# Nanobody design against a Dictyoglomus HEAT repeat protein

The starting design was a nanobody (VHH) with no reliably predicted position on its target, a HEAT repeat domain-containing protein from Dictyoglomus. All structures and outcomes here were computed, and none was tested experimentally.

Target: MRNELVEVFVKYGKSIIPILIERLKEEDLEIKSSTIIALGRIGDKSVVPHIVEVLNNHEELAVVCAGALAKIGDKSALCQTSYNIRIKFYRTSFYARKDKKAS

Starting design: DVQLVESGGGVVQPGGSLRLSCVASGYTSSDYVLGWYRQAPGKEREKVAHIARSGGTKYADSAKGRFTISRDESKNTVYLQMNSLRPEDTAAYYCRAFNLEYAYHYWGQGTLVTVSS

Predicted starting complex, target first:
Amino acid sequence: MRNELVEVFVKYGKSIIPILIERLKEEDLEIKSSTIIALGRIGDKSVVPHIVEVLNNHEELAVVCAGALAKIGDKSALCQTSYNIRIKFYRTSFYARKDKKAS
Amino acid sequence: DVQLVESGGGVVQPGGSLRLSCVASGYTSSDYVLGWYRQAPGKEREKVAHIARSGGTKYADSAKGRFTISRDESKNTVYLQMNSLRPEDTAAYYCRAFNLEYAYHYWGQGTLVTVSS
């Protein structure tokens, strides 16, 4: 089931980025995850350091962070991630393409 | 598609125990948070507990000290052990999975728990 809040954030675009950066400070992993997905879809490179910080401090979010960085197009930030995180991202992306989305 | 099937609900006396099970079917390589929610008649659905893939757990205040969430990865199953049950624990209990990589969530159909003498 899609996260409708993510769609709302993306619709606002770059103007909501300061609010989303504050939202990344929330302890809840689900809040961080949806925020990172929205930031990646907005695509503003200014958020890259914030996503990298989450990636480095939260292994559970490493794949979603790597996905957002890839969507933003900042491949240098992906290259700076650990080898294990990059391998996990490529493995997860491969399997995600084979899985049907939740309907 | 990921599907979640709860079982283990029933009627129990106050002070009793029940163990709920939620079996996930379907494949996913994604990180997720598994949890239990409940909805009493006339009330909003509320979180009871969750467990992250790393094993970290979190409980609602109403569940602390009485309920334990756990998982068996070999069986794709998450459990809720409910001890010292009270009449106010009467509710439909729902299993939930939240995919951290895509922000998708899945709900089970629910299992009824009734605590009454």

Numbering runs sequentially along each chain and follows no antibody scheme. Replacements always refer to the binder.

## 1. L100K + Y102D + Y106T

Leu100, Tyr102 and Tyr106, in the binder's CDR3 loop, had no assignable contacts. The predicted consequence of replacing them was weakened binding. The variant also lacked a dependable placement, so contacts could not explain the loss.

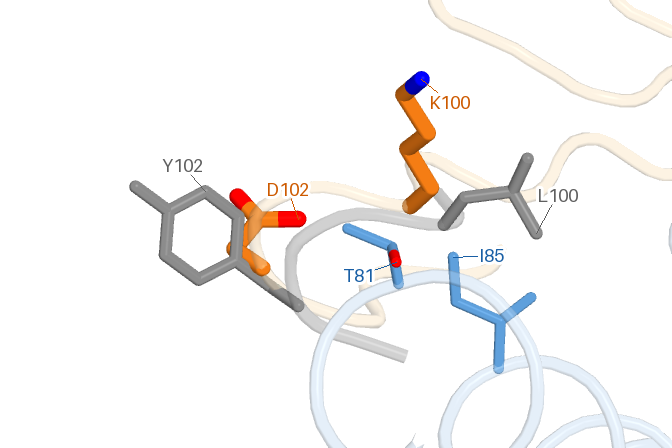
L100K + Y102D near target Thr81 and Ile85, with the old binder laid onto the new pose (old side chains gray, new orange, target residues blue). Throughout, dashed lines are the polar contacts of just the one model drawn; only those that persist from model to model count as bonds in the text.

## 2. D31L + S54I

Binder Asp31 (CDR1) and Ser54 (CDR2) had no defined partners. Modelling marked this as probably a neutral change. Leu31 rested on target Val63, and Ile54 on target Glu59 and Glu60, but these contacts brought no clear advantage, and the starting design stayed.

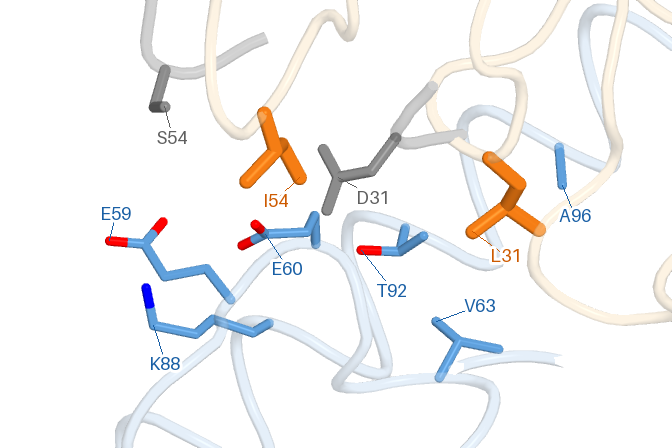
D31L + S54I with target Glu59, Glu60 and Val63.

## 3. E101D

Binder Glu101 (CDR3) had no established contact. With E101D in place, the binder was predicted to outbind the running best. Asp101 lay against target Val63. The charge was unchanged, so the shorter side chain presumably fitted better. E101D was carried forward.

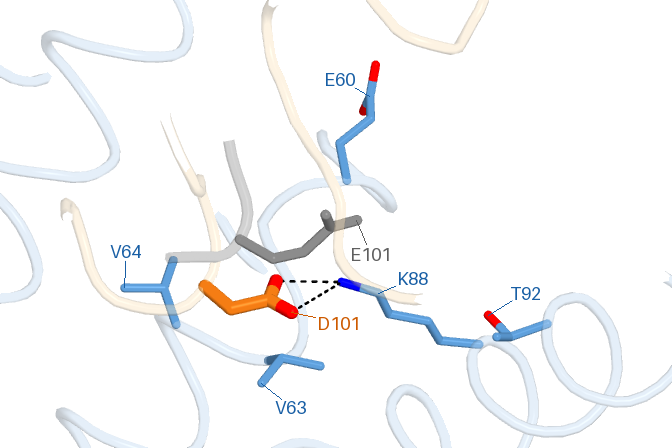
E101D with target Glu60, Val63 and Val64.

## 4. D31G + Y104D + H105P

Binder Asp31 leaned on target Glu60. In CDR3, Tyr104 lay against target Met1 and Arg2, and His105 shared a backbone-to-backbone hydrogen bond with that methionine. The variant was predicted to bind more strongly, and all three replacements were kept.

The binder shifted, and its Asp104 formed a salt bridge with target Arg2. Gly31 only grazed target Glu60, and Pro105 target Met1. Pairing opposite charges and removing an acid beside a glutamate may both have helped, but neither effect was isolated.

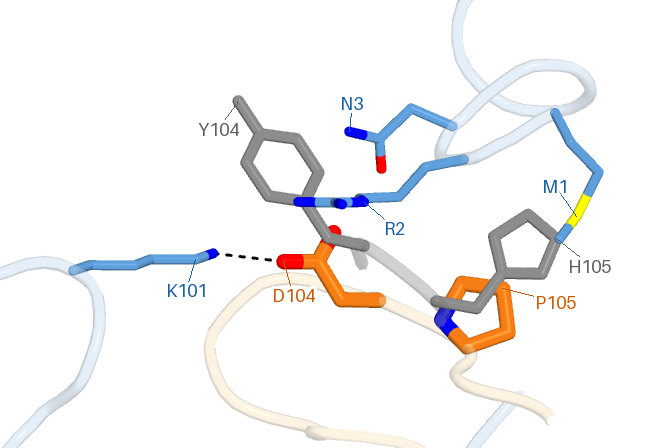
Y104D + H105P with target Met1, Arg2 and Asn3.

## 5. A52L + Y106F

Binder Ala52 (CDR2) scarcely reached target Leu29 and Glu60, while Tyr106 (CDR3) hydrogen-bonded to target Lys100. With this pair, the target was expected to be held more tightly, and the variant became the running best.

In an adjusted pose, Leu52 packed against target Leu29, and Phe106 had no persistent partner. Better hydrophobic contact between the leucines was a plausible reason, although Y106F could have contributed.

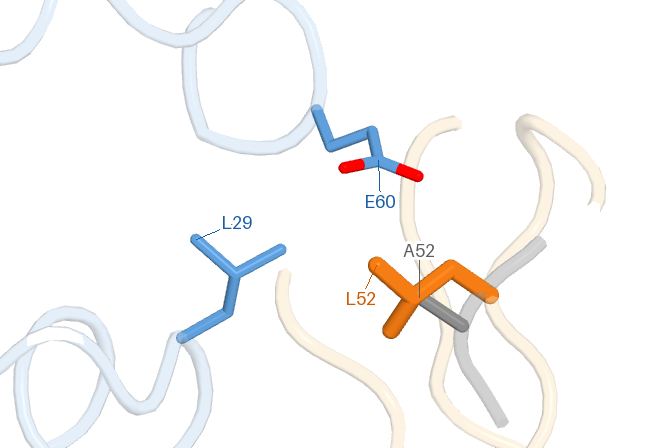
A52L with target Leu29 and Glu60.

## 6. T28S + L100A

Binder Thr28 (CDR1) brushed target Lys100. Binder Leu100 nestled among target Leu29, Glu30, Ser33 and Leu61, with a backbone hydrogen bond to that serine. In the prediction, the pair seemed to hurt binding badly. No reliable placement remained, probably because alanine was too small to fill the leucine's space, though T28S was not tested alone.

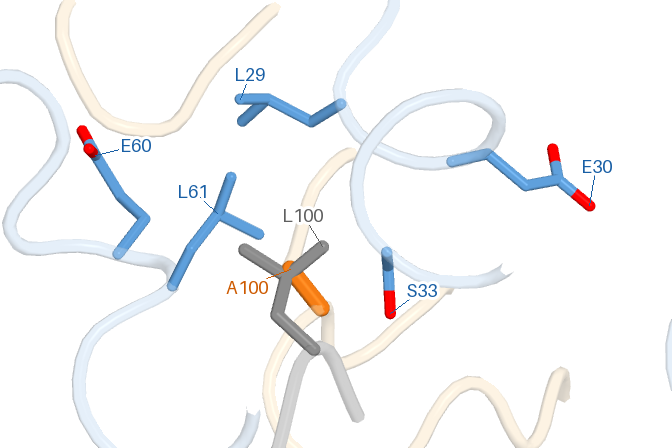
L100A with target Leu29, Glu30, Ser33 and Leu61.

## 7. T28S + S29V + F106Y

In CDR1, Thr28 lightly touched target Lys100 and Ser29 target Thr92, while binder Phe106 had no stable contact. The computed consequence was weakened binding.

The binder moved, leaving its Ser28 and Val29 without steady partners. Tyr106 met target Met1, and binder Lys47 gained a salt bridge with target Asp28. These new contacts apparently did not make up for the altered fit.

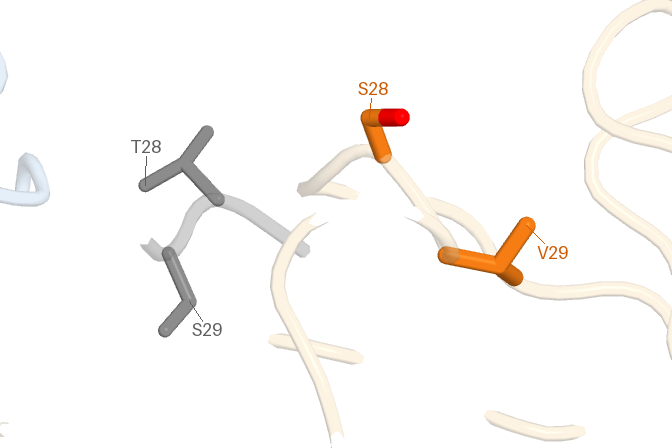
T28S + S29V, with the old binder laid onto the new pose and no target residue close enough to draw.

## 8. F98L + N99T + L100F

In CDR3, Phe98 rested on target Glu30, Asn99 grazed target Ser33, and Leu100 occupied the patch around target Leu29 and Leu61. Modelling marked this as probably a much worse binder, with no trustworthy pose. A rigid ring may have fitted poorly at binder position 100, or been missed at 98, but the effects could not be separated.

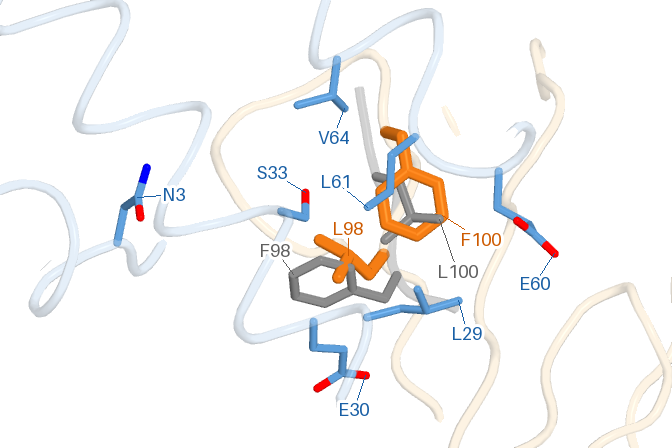
F98L + L100F with target Leu29, Glu30, Ser33 and Leu61.

## 9. S29V

Binder Ser29 made only glancing contact with target Thr92. With S29V in place, the binder was predicted to fall far short of the running best.

The pose changed, Val29 found no lasting partner, and binder Val33 lost its packing against target Glu30. The branched, nonpolar valine may have disturbed the shape of CDR1, which would explain a large effect from such a marginal contact.

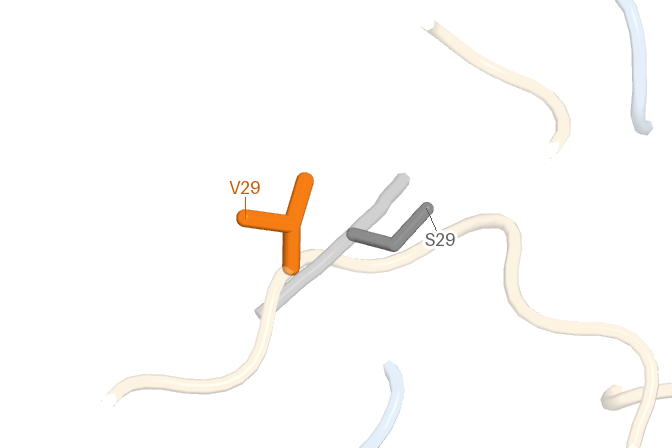
S29V, with the old binder laid onto the new pose and no target residue within drawing range.

## 10. G26D + L52W + P105M

Binder Gly26 (CDR1) skimmed target Lys100, Leu52 sat against target Leu29, and Pro105 brushed target Met1. The variant was predicted to bind far less strongly.

Trp52 still met target Leu29 in a shifted pose, Asp26 had no steady contact, and Met105 just reached target Met1 and Asn3. The bulky tryptophan may have displaced the binder, although losing glycine and proline could also have reshaped the loops.

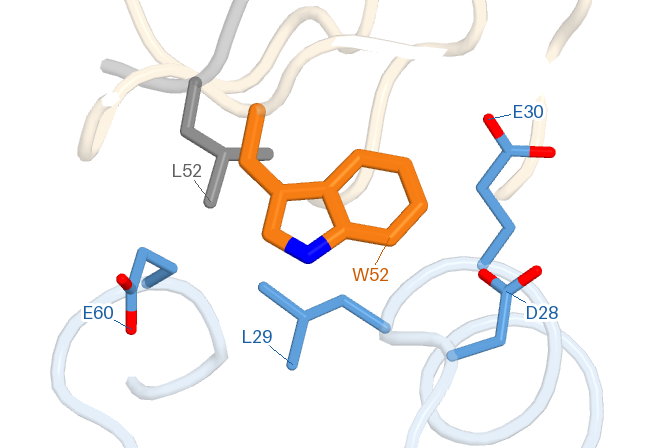
L52W with target Asp28, Leu29, Glu30 and Glu60.

## 11. S30D + F98G

Binder Ser30 (CDR1) lay against target Lys88, and Phe98 against target Glu30. With these replacements, the target was expected to be held much more weakly, and the binder could no longer be placed reliably. An aspartate might suit a nearby lysine, so loss of the aromatic ring seemed the likelier cause, though this was not isolated.

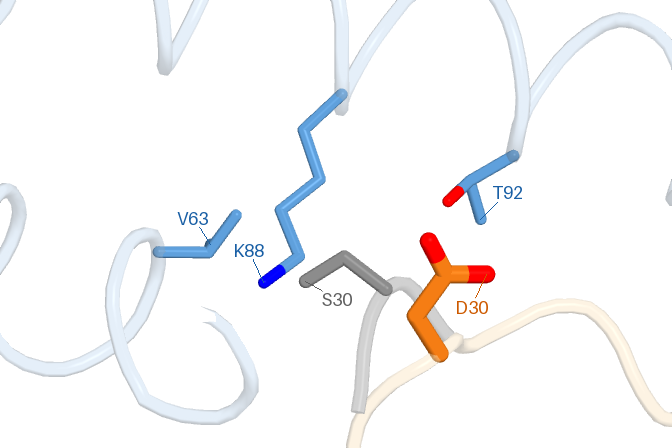
S30D near target Val63, Lys88 and Thr92, with the variant laid onto the earlier design's pose.

## 12. V33F + L52I

Binder Val33 (CDR1) touched target Glu30, and Leu52 touched target Leu29. The pair seemed to hurt modelled binding severely.

The binder repositioned, and its Ile52 met target Glu60 instead of Leu29. Binder Phe33 and Arg96 packed against target Glu30, while binder Leu100 lost that contact. Extra bulk or altered branching probably upset a close fit, even though both positions stayed hydrophobic.

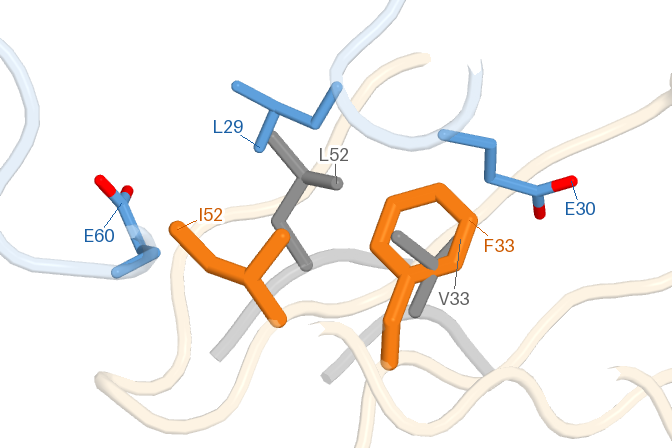
V33F + L52I with target Leu29, Glu30 and Glu60.

## 13. S30D + L100E

Binder Ser30 contacted target Lys88, and Leu100 contacted target Leu29, Glu30, Ser33 and Leu61. The predicted consequence was greatly weakened binding, with no credible pose. A carboxylate probably suited neither the target's leucines nor its acidic Glu30, although S30D may have shared the blame.

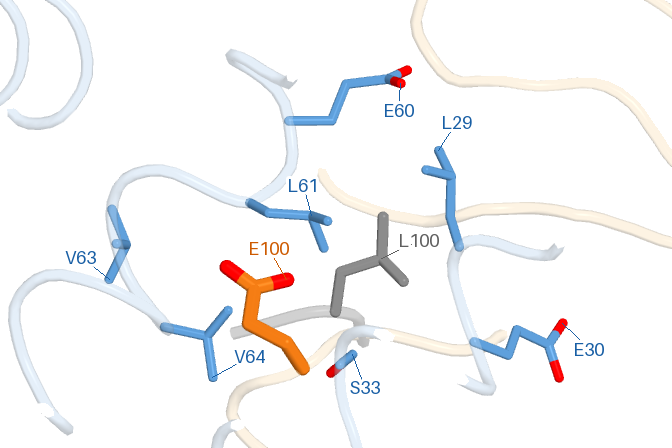
L100E near target Leu29, Glu30, Ser33 and Leu61, with the variant laid onto the earlier design's pose.

## 14. G26H + D104G

Binder Gly26 grazed target Lys100, and Asp104 by now only brushed target Arg2. Modelling marked this as probably a worse binder. The pose moved, His26 had no consistent partner, and Gly104 still skimmed target Arg2. These small contact changes did not explain the loss.

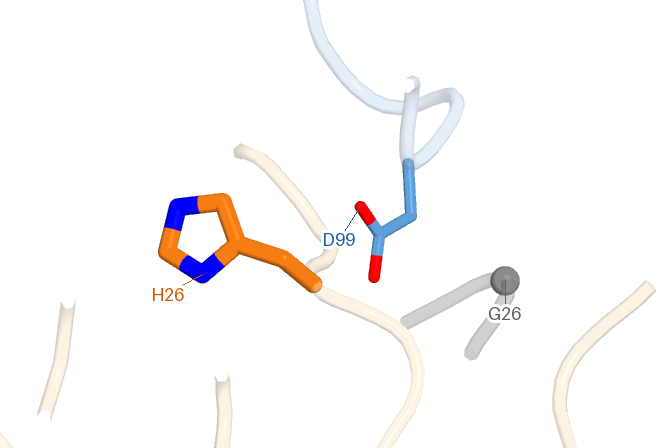
G26H near target Asp99, with the old binder laid onto the new pose.

## 15. D101K

Binder Asp101 sat against target Val63. With D101K in place, the binder was predicted to underperform the running best. Lys101 kept that contact in a shifted pose. Glutamate and lysine, though oppositely charged, had each fared worse than aspartate, suggesting that a short side chain mattered here.

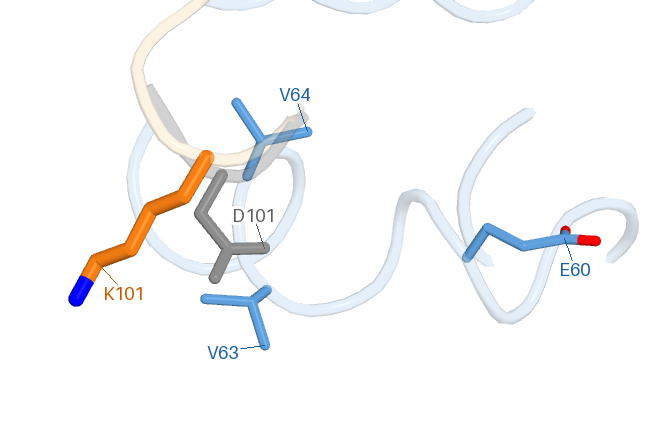
D101K with target Glu60, Val63 and Val64.

## 16. S30I + R96H + D101L

Binder Ser30 touched target Lys88, Arg96 (CDR3) formed a salt bridge with target Glu30, and Asp101 touched target Val63. With these replacements, the expected hold on the target was far weaker.

His96 hardly reached target Glu30, binder Val33 lost its packing there, and Ile30 had no steady partner. Leu101 stayed on target Val63. As the binder moved, its Lys47 paired with target Asp28, and its Leu52 and Leu100 met target Glu60. Histidine is shorter than arginine and mostly uncharged, so the lost salt bridge was a likely contributor.

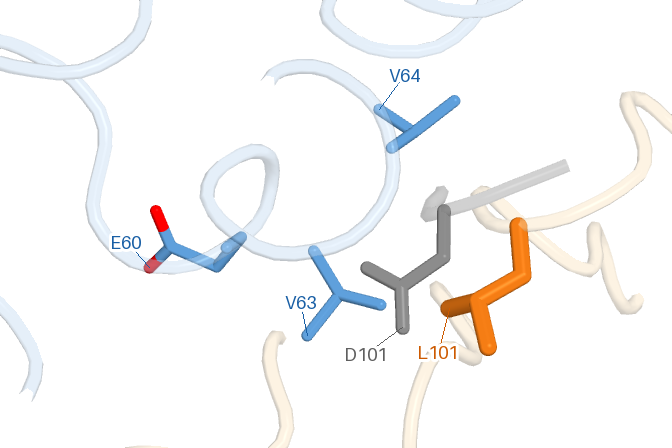
D101L with target Glu60, Val63 and Val64.

## 17. L100G

Binder Leu100 packed among target Leu29, Glu30, Ser33 and Leu61 and made a backbone hydrogen bond to the serine. L100G seemed to hurt predicted binding greatly, leaving no dependable placement. This single replacement suggested that the leucine anchored the interface, since glycine offers no side chain and also loosens a loop.

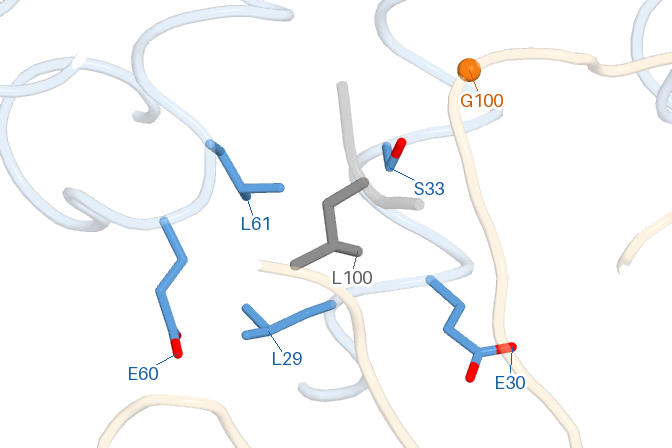
L100G near target Leu29, Glu30, Ser33 and Leu61, with the variant laid onto the earlier design's pose.

## The overall best

Variant 5 was the best design, carrying D31G + A52L + E101D + Y104D + H105P + Y106F. It was predicted to bind far better than the start, with moderate confidence in the modelled interface.

Final design: DVQLVESGGGVVQPGGSLRLSCVASGYTSSGYVLGWYRQAPGKEREKVAHILRSGGTKYADSAKGRFTISRDESKNTVYLQMNSLRPEDTAAYYCRAFNLDYADPFWGQGTLVTVSS

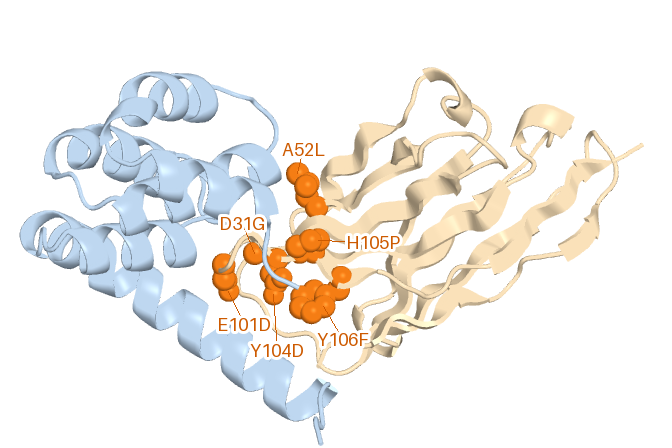
The final complex, with the target pale blue, the binder pale orange and side chains that differ from the start as orange spheres.

## What this target wants

The predictions favored a binder centered on the target's helical Leu29, Glu30 and Ser33. Leucine suited binder positions 100 and 52, both against target Leu29. Target Glu30 was met by the binder's positive Arg96, aromatic Phe98 and compact Val33, although these were only tested alongside other replacements.

Small side chains were favored around this core: binder Asp101 on target Val63, Ala103 on target Ser33 and Ser34, and Ser30 on target Lys88. Binder Ser54 added a backbone hydrogen bond to target Glu60.

The predictions argued most directly against glycine at binder position 100, valine at 29 and longer charged residues at 101. Combined replacements also cautioned against charge or a ring at 100, extra bulk at 33 or 52, and losing Arg96 or Phe98. Variants that gained contacts elsewhere while loosening those with target Glu30 were predicted to bind far more weakly.